Biochemist: The target is an iron-binding zinc finger CDGSH type domain-containing protein, with this sequence: MSKTKLTINKNGSIKIEGDFEITDSQGQVYGLEGRTALGLCRCGLSANKPFCDGSHRNGFEHEPAAFDLPPMKTK

The starting design is a 79-residue minibinder: QSLRDIIIEVAEEYRRTAGRKSLLELLKEKGIKADFNNTVIMDAYQEIMFIDDDVDGGKLSIKQAVDKLYDIVRELEQQ

Predicted complex (target, then binder):
């Protein structure tokens, strides 16, 4: 089974690779037509949301650095 | 002018200028934008955007990016 990987690019998109499904807020599935790698908008400026169209290059700045979220609460 | 020829021109300008402008800026100057209604353009554009992101992130050198652009050119020639 292929793992789904999300990469947060400096000043750029979220790249999603692997076996995944993307749905809208109503639960409808975006047709990916067999694609296993796509860029998702992180800057909010894409004309084709949720997919990245390169608009982040118009001044979006962020240098991602991974960190740990706090532990989940136990039951 | 074919997408293949445009990518070759972009690759050579990118190499010559050592990446002074991003690949997407060079594509835009040659009239190529993201086009989610054209499979060939959409897929090539996405691949080139990923190359730009990898150069920005330090994962690819300029030379490696140019090599990947020529991989895309070869893929287009097989269609």
């Amino acid at each position: 089974m292929s793992k789904t990987k999300l990469t947060i690019n400096k000043n750029g998109s979220i790249k999603i690779e692997g076996d995944f499904e993307i749905t809208d807020s109503q639960g409808q599935v975006y047709g990916l037509e067999g694609r296993t790698a796509l860029g998702l908008c992180r800057c909010g400026l894409s004309a084709n949301k949720p997919f990245c169209d390169g608009s982040h290059r118009n001044g979006f700045e962020h240098e991602p650095a991974a960190f740990d979220l706090p532990p989940m609460k136990t039951k | 002018q074919s997408l293949r020829d445009i990518i070759i021109e972009v690759a050579e300008e990118y190499r010559r200028t050592a990446g002074r402008k991003s690949l997407l800026e060079l594509l835009k100057e040659k009239g190529i934008k993201a086009d989610f209604n054209n499979t060939v353009i959409m897929d090539a554009y996405q691949e080139i955007m990923f190359i730009d992101d990898d150069v920005d992130g330090g994962k690819l050198s300029i030379k490696q990016a140019v090599d990947k652009l020529y991989d895309i050119v070869r893929e287009l020639e097989q269609q």

How does it sit on the target?

Structural biologist: Mainly through helix 3. The structures and binding effects we discuss are all predictions, and none is a measurement. Binder M42 and D43 meet target R35, while binder Y45 and Q46 hydrogen-bond to the target backbone. Binder M49 rests on target C52 and H56, and binder F50 lies across the target's strands. Binder D52, D53 and D56 all form salt bridges with target R57.

Biochemist: Binder F36, in a loop, rests against target N48 and F51. What does F36->R do?

Structural biologist: Computed binding goes down. The arginine cannot be placed reliably, so its contacts are uncertain. The aromatic ring probably suits target F51 better than a flexible, charged chain does.

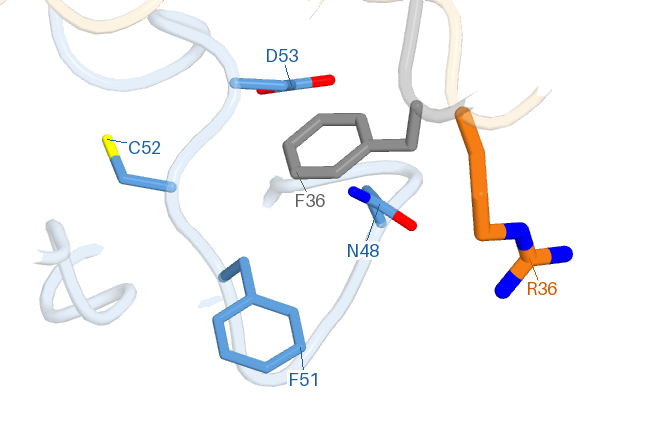
Binder F36->R near target N48, F51, C52 and D53, with the old side chain gray, the new one orange and target residues blue. Dashes in these pictures mark polar contacts in a single prediction; some don't hold up in repeat predictions, and the text doesn't count them.

Biochemist: What about D56->E, lengthening one of the helix 3 acids paired with target R57?

Structural biologist: That variant is far superior by the score and becomes the running best. Glutamate trades the salt bridge for packing against target K10, N11 and R57 and a hydrogen bond to N11. Binder L24 and Q46 gain contacts too. The extra methylene plausibly brings the target's K10 and N11 loop within reach.

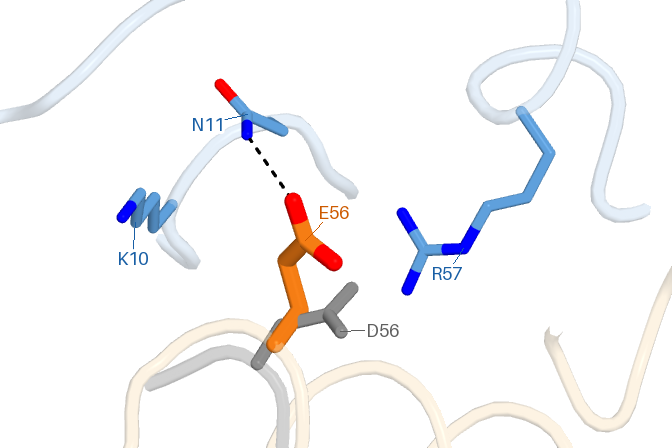
Binder D56->E with target K10, N11 and R57.

Biochemist: Binder Q46 now hydrogen-bonds to the backbone of target A37 and G39 and touches L38. How does Q46->F fare?

Structural biologist: Computed binding drops sharply. Phenylalanine still touches target L38 but makes neither hydrogen bond, and binder F50 loses target G39. A rigid, bulky ring may fit poorly so close to that backbone.

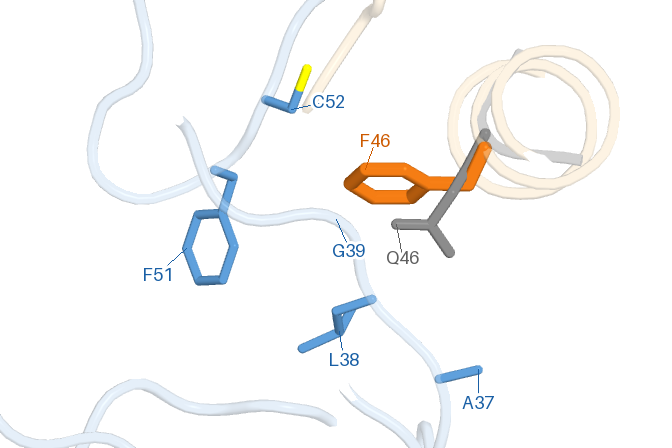
Binder Q46->F with target A37, L38 and G39.

Biochemist: On helix 2, binder L24 leans on target G54 and R57. What follows from L24->A?

Structural biologist: It is far inferior by the score. Alanine retains only target R57, and binder M49 loses target C52 and H56. Leucine's bulk seems to support the neighboring packing as well as its own.

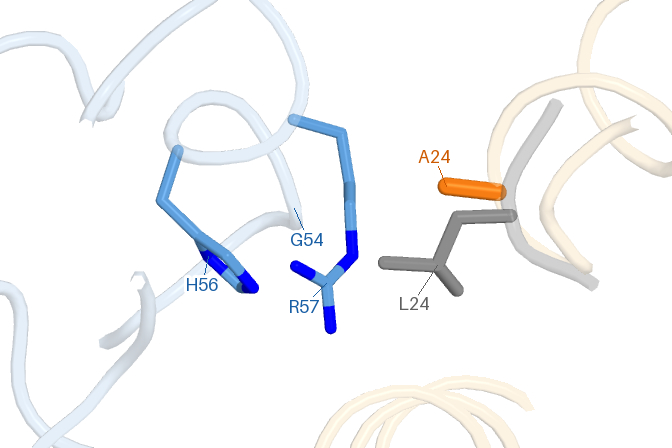
Binder L24->A with target G54, H56 and R57.

Biochemist: And E56->W, replacing the glutamate that meets target K10, N11 and R57?

Structural biologist: Computed binding goes down a long way. Tryptophan lies against target N11 and R57, but the K10 contact and N11 hydrogen bond disappear. A large ring apparently cannot replace an acid in this polar, positively charged patch.

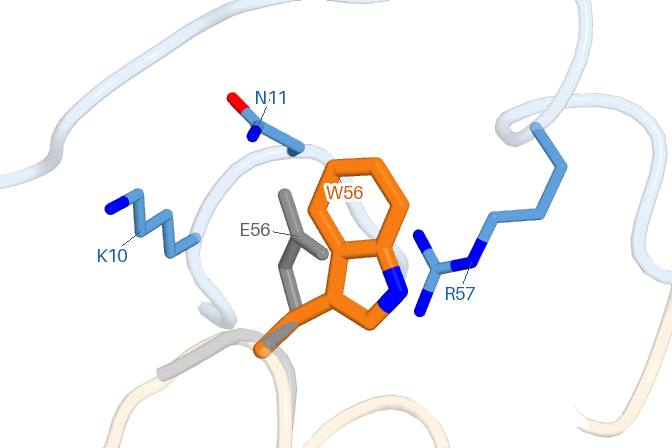
Binder E56->W with target K10, N11 and R57.

Biochemist: Binder A34 touches target D53 from a loop. What happens with A34->K?

Structural biologist: The variant is inferior by the score. Lysine keeps that contact and adds a hydrogen bond to the backbone of target C52, while binder F50 loses target G39. That loss may outweigh the new bond.

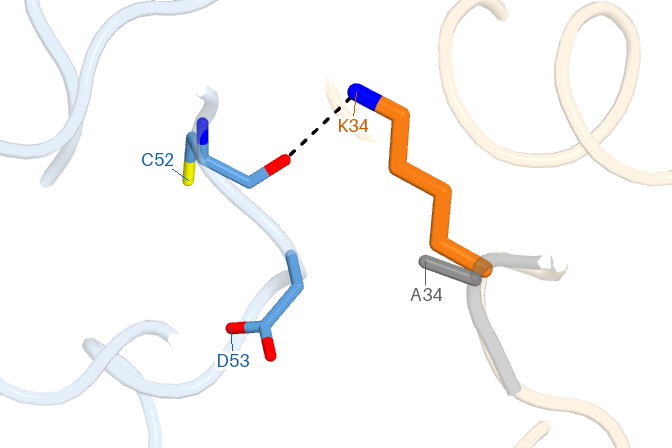
Binder A34->K with target C52 and D53.

Biochemist: The binder's own D53 touches target N9, hydrogen-bonds to S13 and H56, and pairs with R57. What of D53->N?

Structural biologist: Computed binding falls steeply. Asparagine keeps only target N9 and S13, and binder L24, Q46 and F50 also shed contacts. Since the two side chains are similar in size, the missing negative charge is the likely cause.

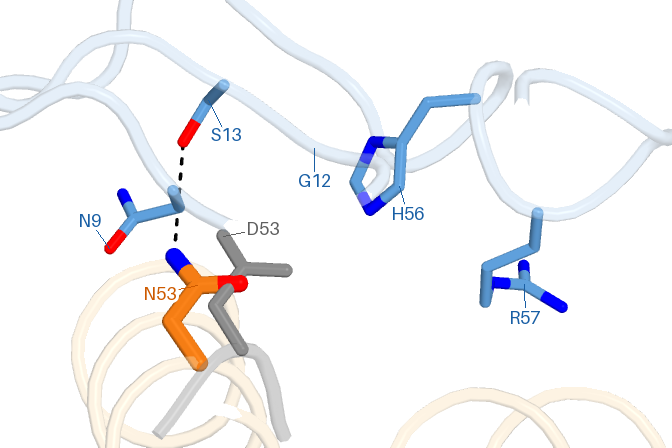
Binder D53->N with target N9, S13, H56 and R57.

Biochemist: Binder G57, on helix 3, just grazes target K10. How does G57->D compare?

Structural biologist: By the score, it is inferior to the running best. Aspartate packs against target K10 and hydrogen-bonds to its backbone, but binder F50 loses target G39 and binder E56 loses target R57. Making room for it may disturb more useful contacts.

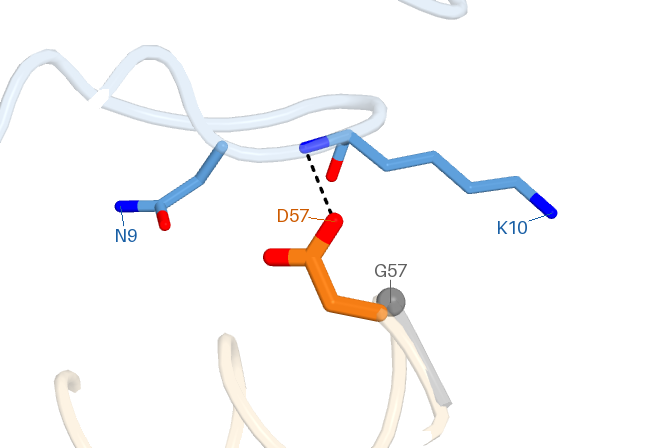
Binder G57->D with target N9 and K10.

Biochemist: D43->K reverses the charge of the helix 3 residue paired with target R35. What is the result?

Structural biologist: A large drop in computed binding. Lysine finds no stable partner, and binder M42, Q46 and F50 lose contacts. Repulsion from target R35 probably unsettles this stretch of the helix.

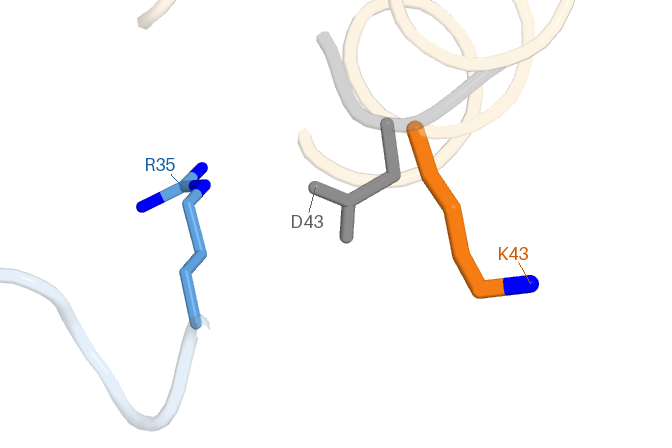
Binder D43->K with target R35.

Biochemist: Binder K59, in a loop, only brushes target T7. What does K59->L give?

Structural biologist: An inferior variant by the score. Leucine makes no lasting contact with the target, but lysine made so little that the contacts leave this unexplained.

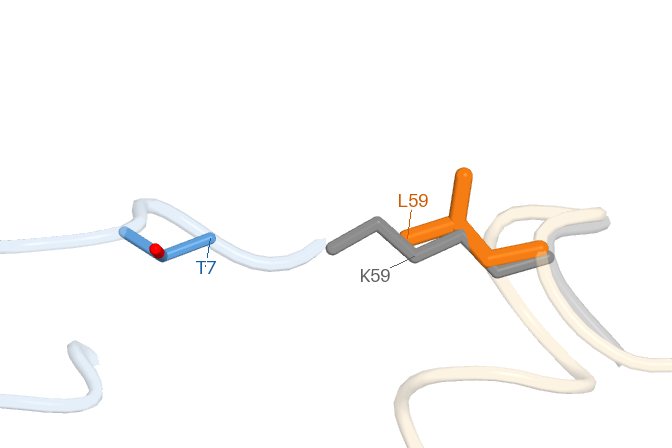
Binder K59->L with target T7.

Biochemist: Back at binder E56, with its packing and its hydrogen bond to target N11, what about E56->L?

Structural biologist: Computed binding goes down heavily. Leucine touches only target K10, and binder D52 and D53 lose hydrogen bonds to target R57 and S13, respectively. As with tryptophan, hydrophobic contact seems a poor substitute for the carboxylate.

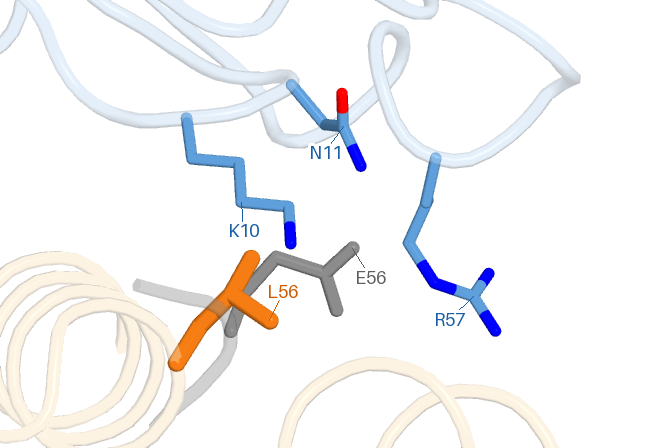
Binder E56->L with target K10, N11 and R57.

Biochemist: D53->E lengthens the binder acid that meets target N9, S13, H56 and R57. How does it come out?

Structural biologist: Computed binding goes up, and this swap joins D56->E in the running best. Glutamate hydrogen-bonds to target N9 and S13, including the S13 backbone, and packs against both and G12. It gives up target H56 and R57, while binder E56 gains a salt bridge to that arginine. Taken with asparagine, this suggests that charge and reach matter here more than the original pairing.

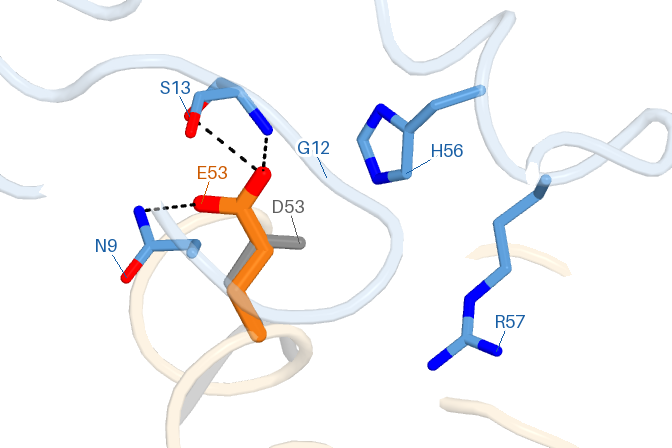
Binder D53->E with target N9, G12, S13, H56 and R57.

Biochemist: Binder R15, on helix 1, has no persistent target contact. What does R15->E do?

Structural biologist: Computed binding is essentially unchanged, so the running best keeps arginine. Glutamate also stays clear of the target, presumably too distant for its charge to matter.

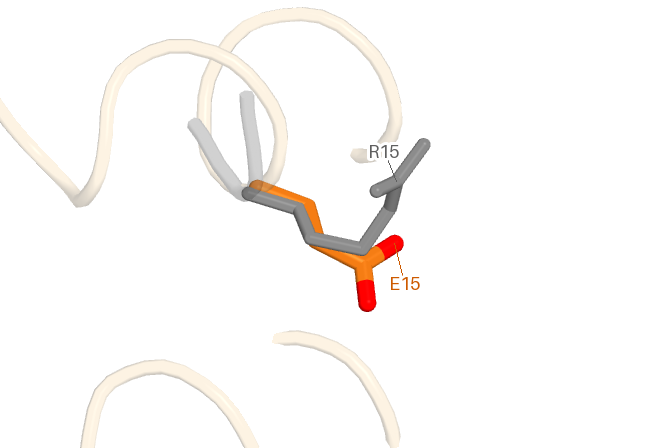
Binder R15->E, with no target residue close enough to draw.

Biochemist: And T39->S, where helix 3 lightly touches target R35?

Structural biologist: It is about level by the score and is not carried forward. Serine makes the same glancing contact, so threonine's methyl group appears to add little.

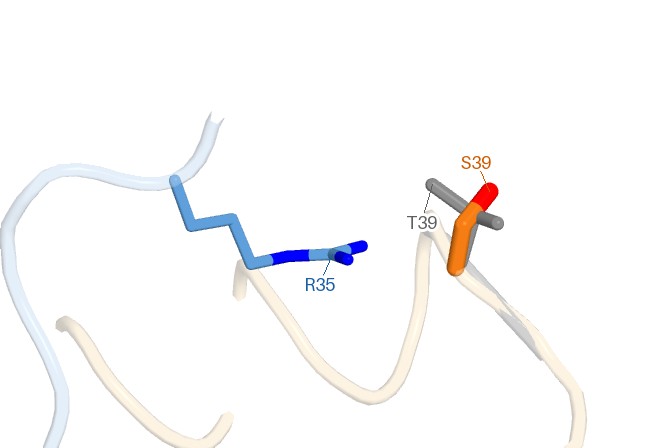
Binder T39->S with target R35.

Biochemist: Binder D52 still forms a salt bridge with target R57. How does D52->L fare?

Structural biologist: That variant is far inferior by the score. Leucine's placement is too uncertain to assign contacts, but removing an acid beside the arginine is a plausible cause.

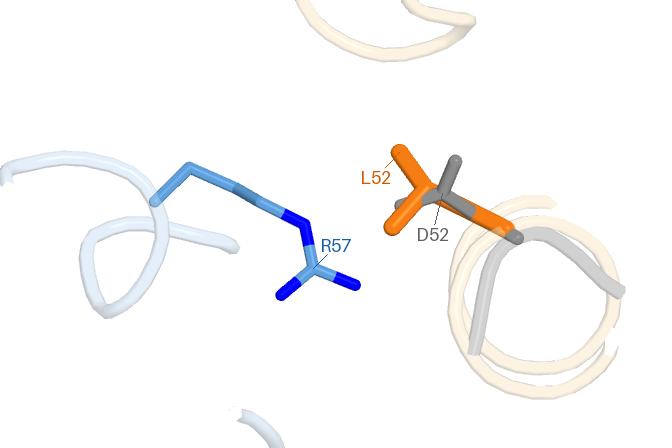
Binder D52->L with target R57.

Biochemist: In the running best, binder Q46 hydrogen-bonds to the backbone of target G39. What about Q46->M?

Structural biologist: Computed binding holds roughly steady, and glutamine stays. Methionine exchanges the hydrogen bond for packing against target L38. Its flexible chain may fit where phenylalanine's ring does not, although those swaps start from different designs.

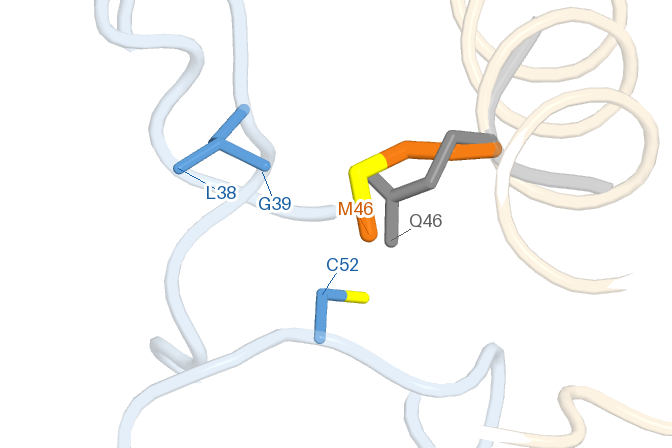
Binder Q46->M with target L38, G39 and C52.

Biochemist: Binder F50 covers target K15, L38 and G39 on the strands. What comes of F50->S?

Structural biologist: Computed binding goes down. Serine hydrogen-bonds to target K15 but loses all that packing. One polar bond probably cannot repay the surface the ring buries.

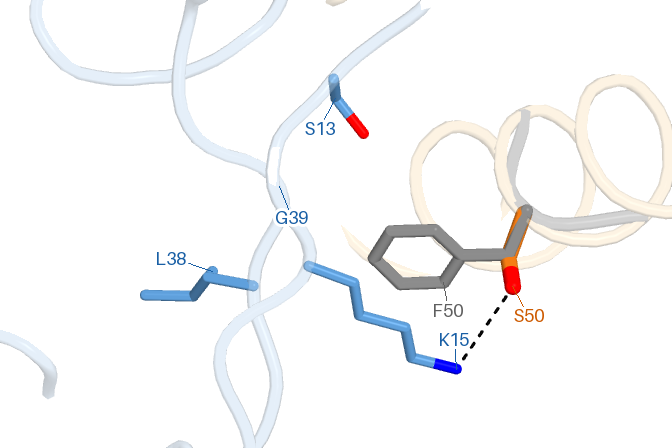
Binder F50->S with target S13, K15, L38 and G39.

Biochemist: Binder K59 now skims target T7 and N9. And K59->F?

Structural biologist: By the score, it is far inferior. Phenylalanine forms no stable target contact. Both hydrophobic swaps here lower computed binding, for reasons the contacts do not reveal.

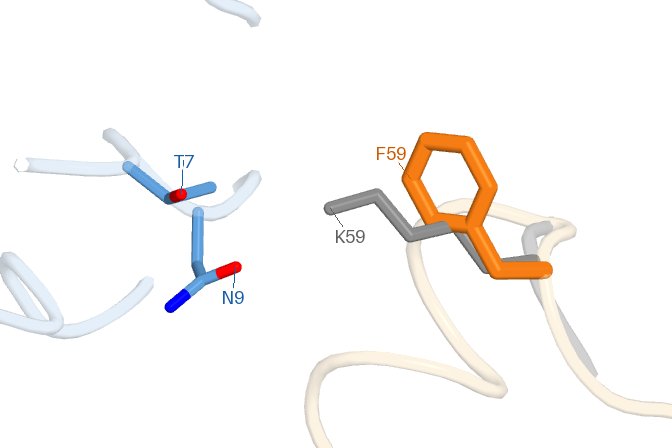
Binder K59->F with target T7 and N9.

Biochemist: Which design is best overall?

Structural biologist: The one carrying D53->E/D56->E, which is far superior to the start by the score and has a confidently predicted interface. Its sequence is: QSLRDIIIEVAEEYRRTAGRKSLLELLKEKGIKADFNNTVIMDAYQEIMFIDEDVEGGKLSIKQAVDKLYDIVRELEQQ

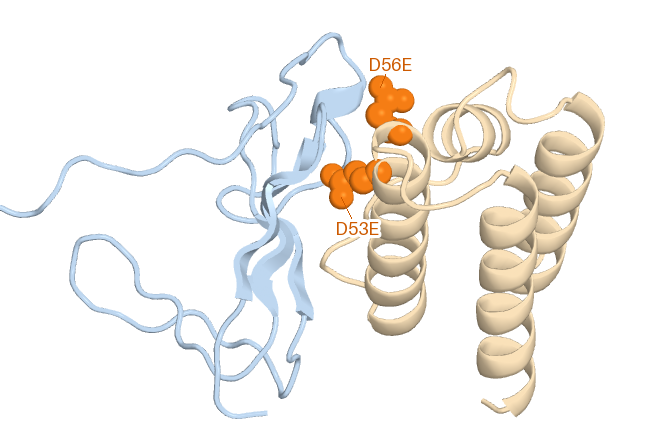
The final complex, with the target pale blue, the binder pale orange and the side chains from D53->E/D56->E as orange spheres.

Biochemist: So what does this target want from a binder?

Structural biologist: The predictions favor an acidic helix 3 supported by hydrophobic packing. Binder D43 and D52 pair with target R35 and R57, respectively. At binder positions 53 and 56, glutamate is preferred to aspartate, the first engaging target N9, G12 and S13, and the second target K10, N11 and R57.

For packing, they favor keeping binder L24 and the aromatic F36 and F50. Binder M42, Y45 and M49 also line the interface, though no swap tests them. Binder position 46 accepts a flexible glutamine or methionine.

In the binder, the predictions argue against neutralizing or reversing the interface acids, shrinking L24 or F50, putting a ring at 46, or making 56 or 59 hydrophobic. They also favor leaving A34 and G57 small, since a new hydrogen bond at either comes with lost contacts elsewhere and lower computed binding.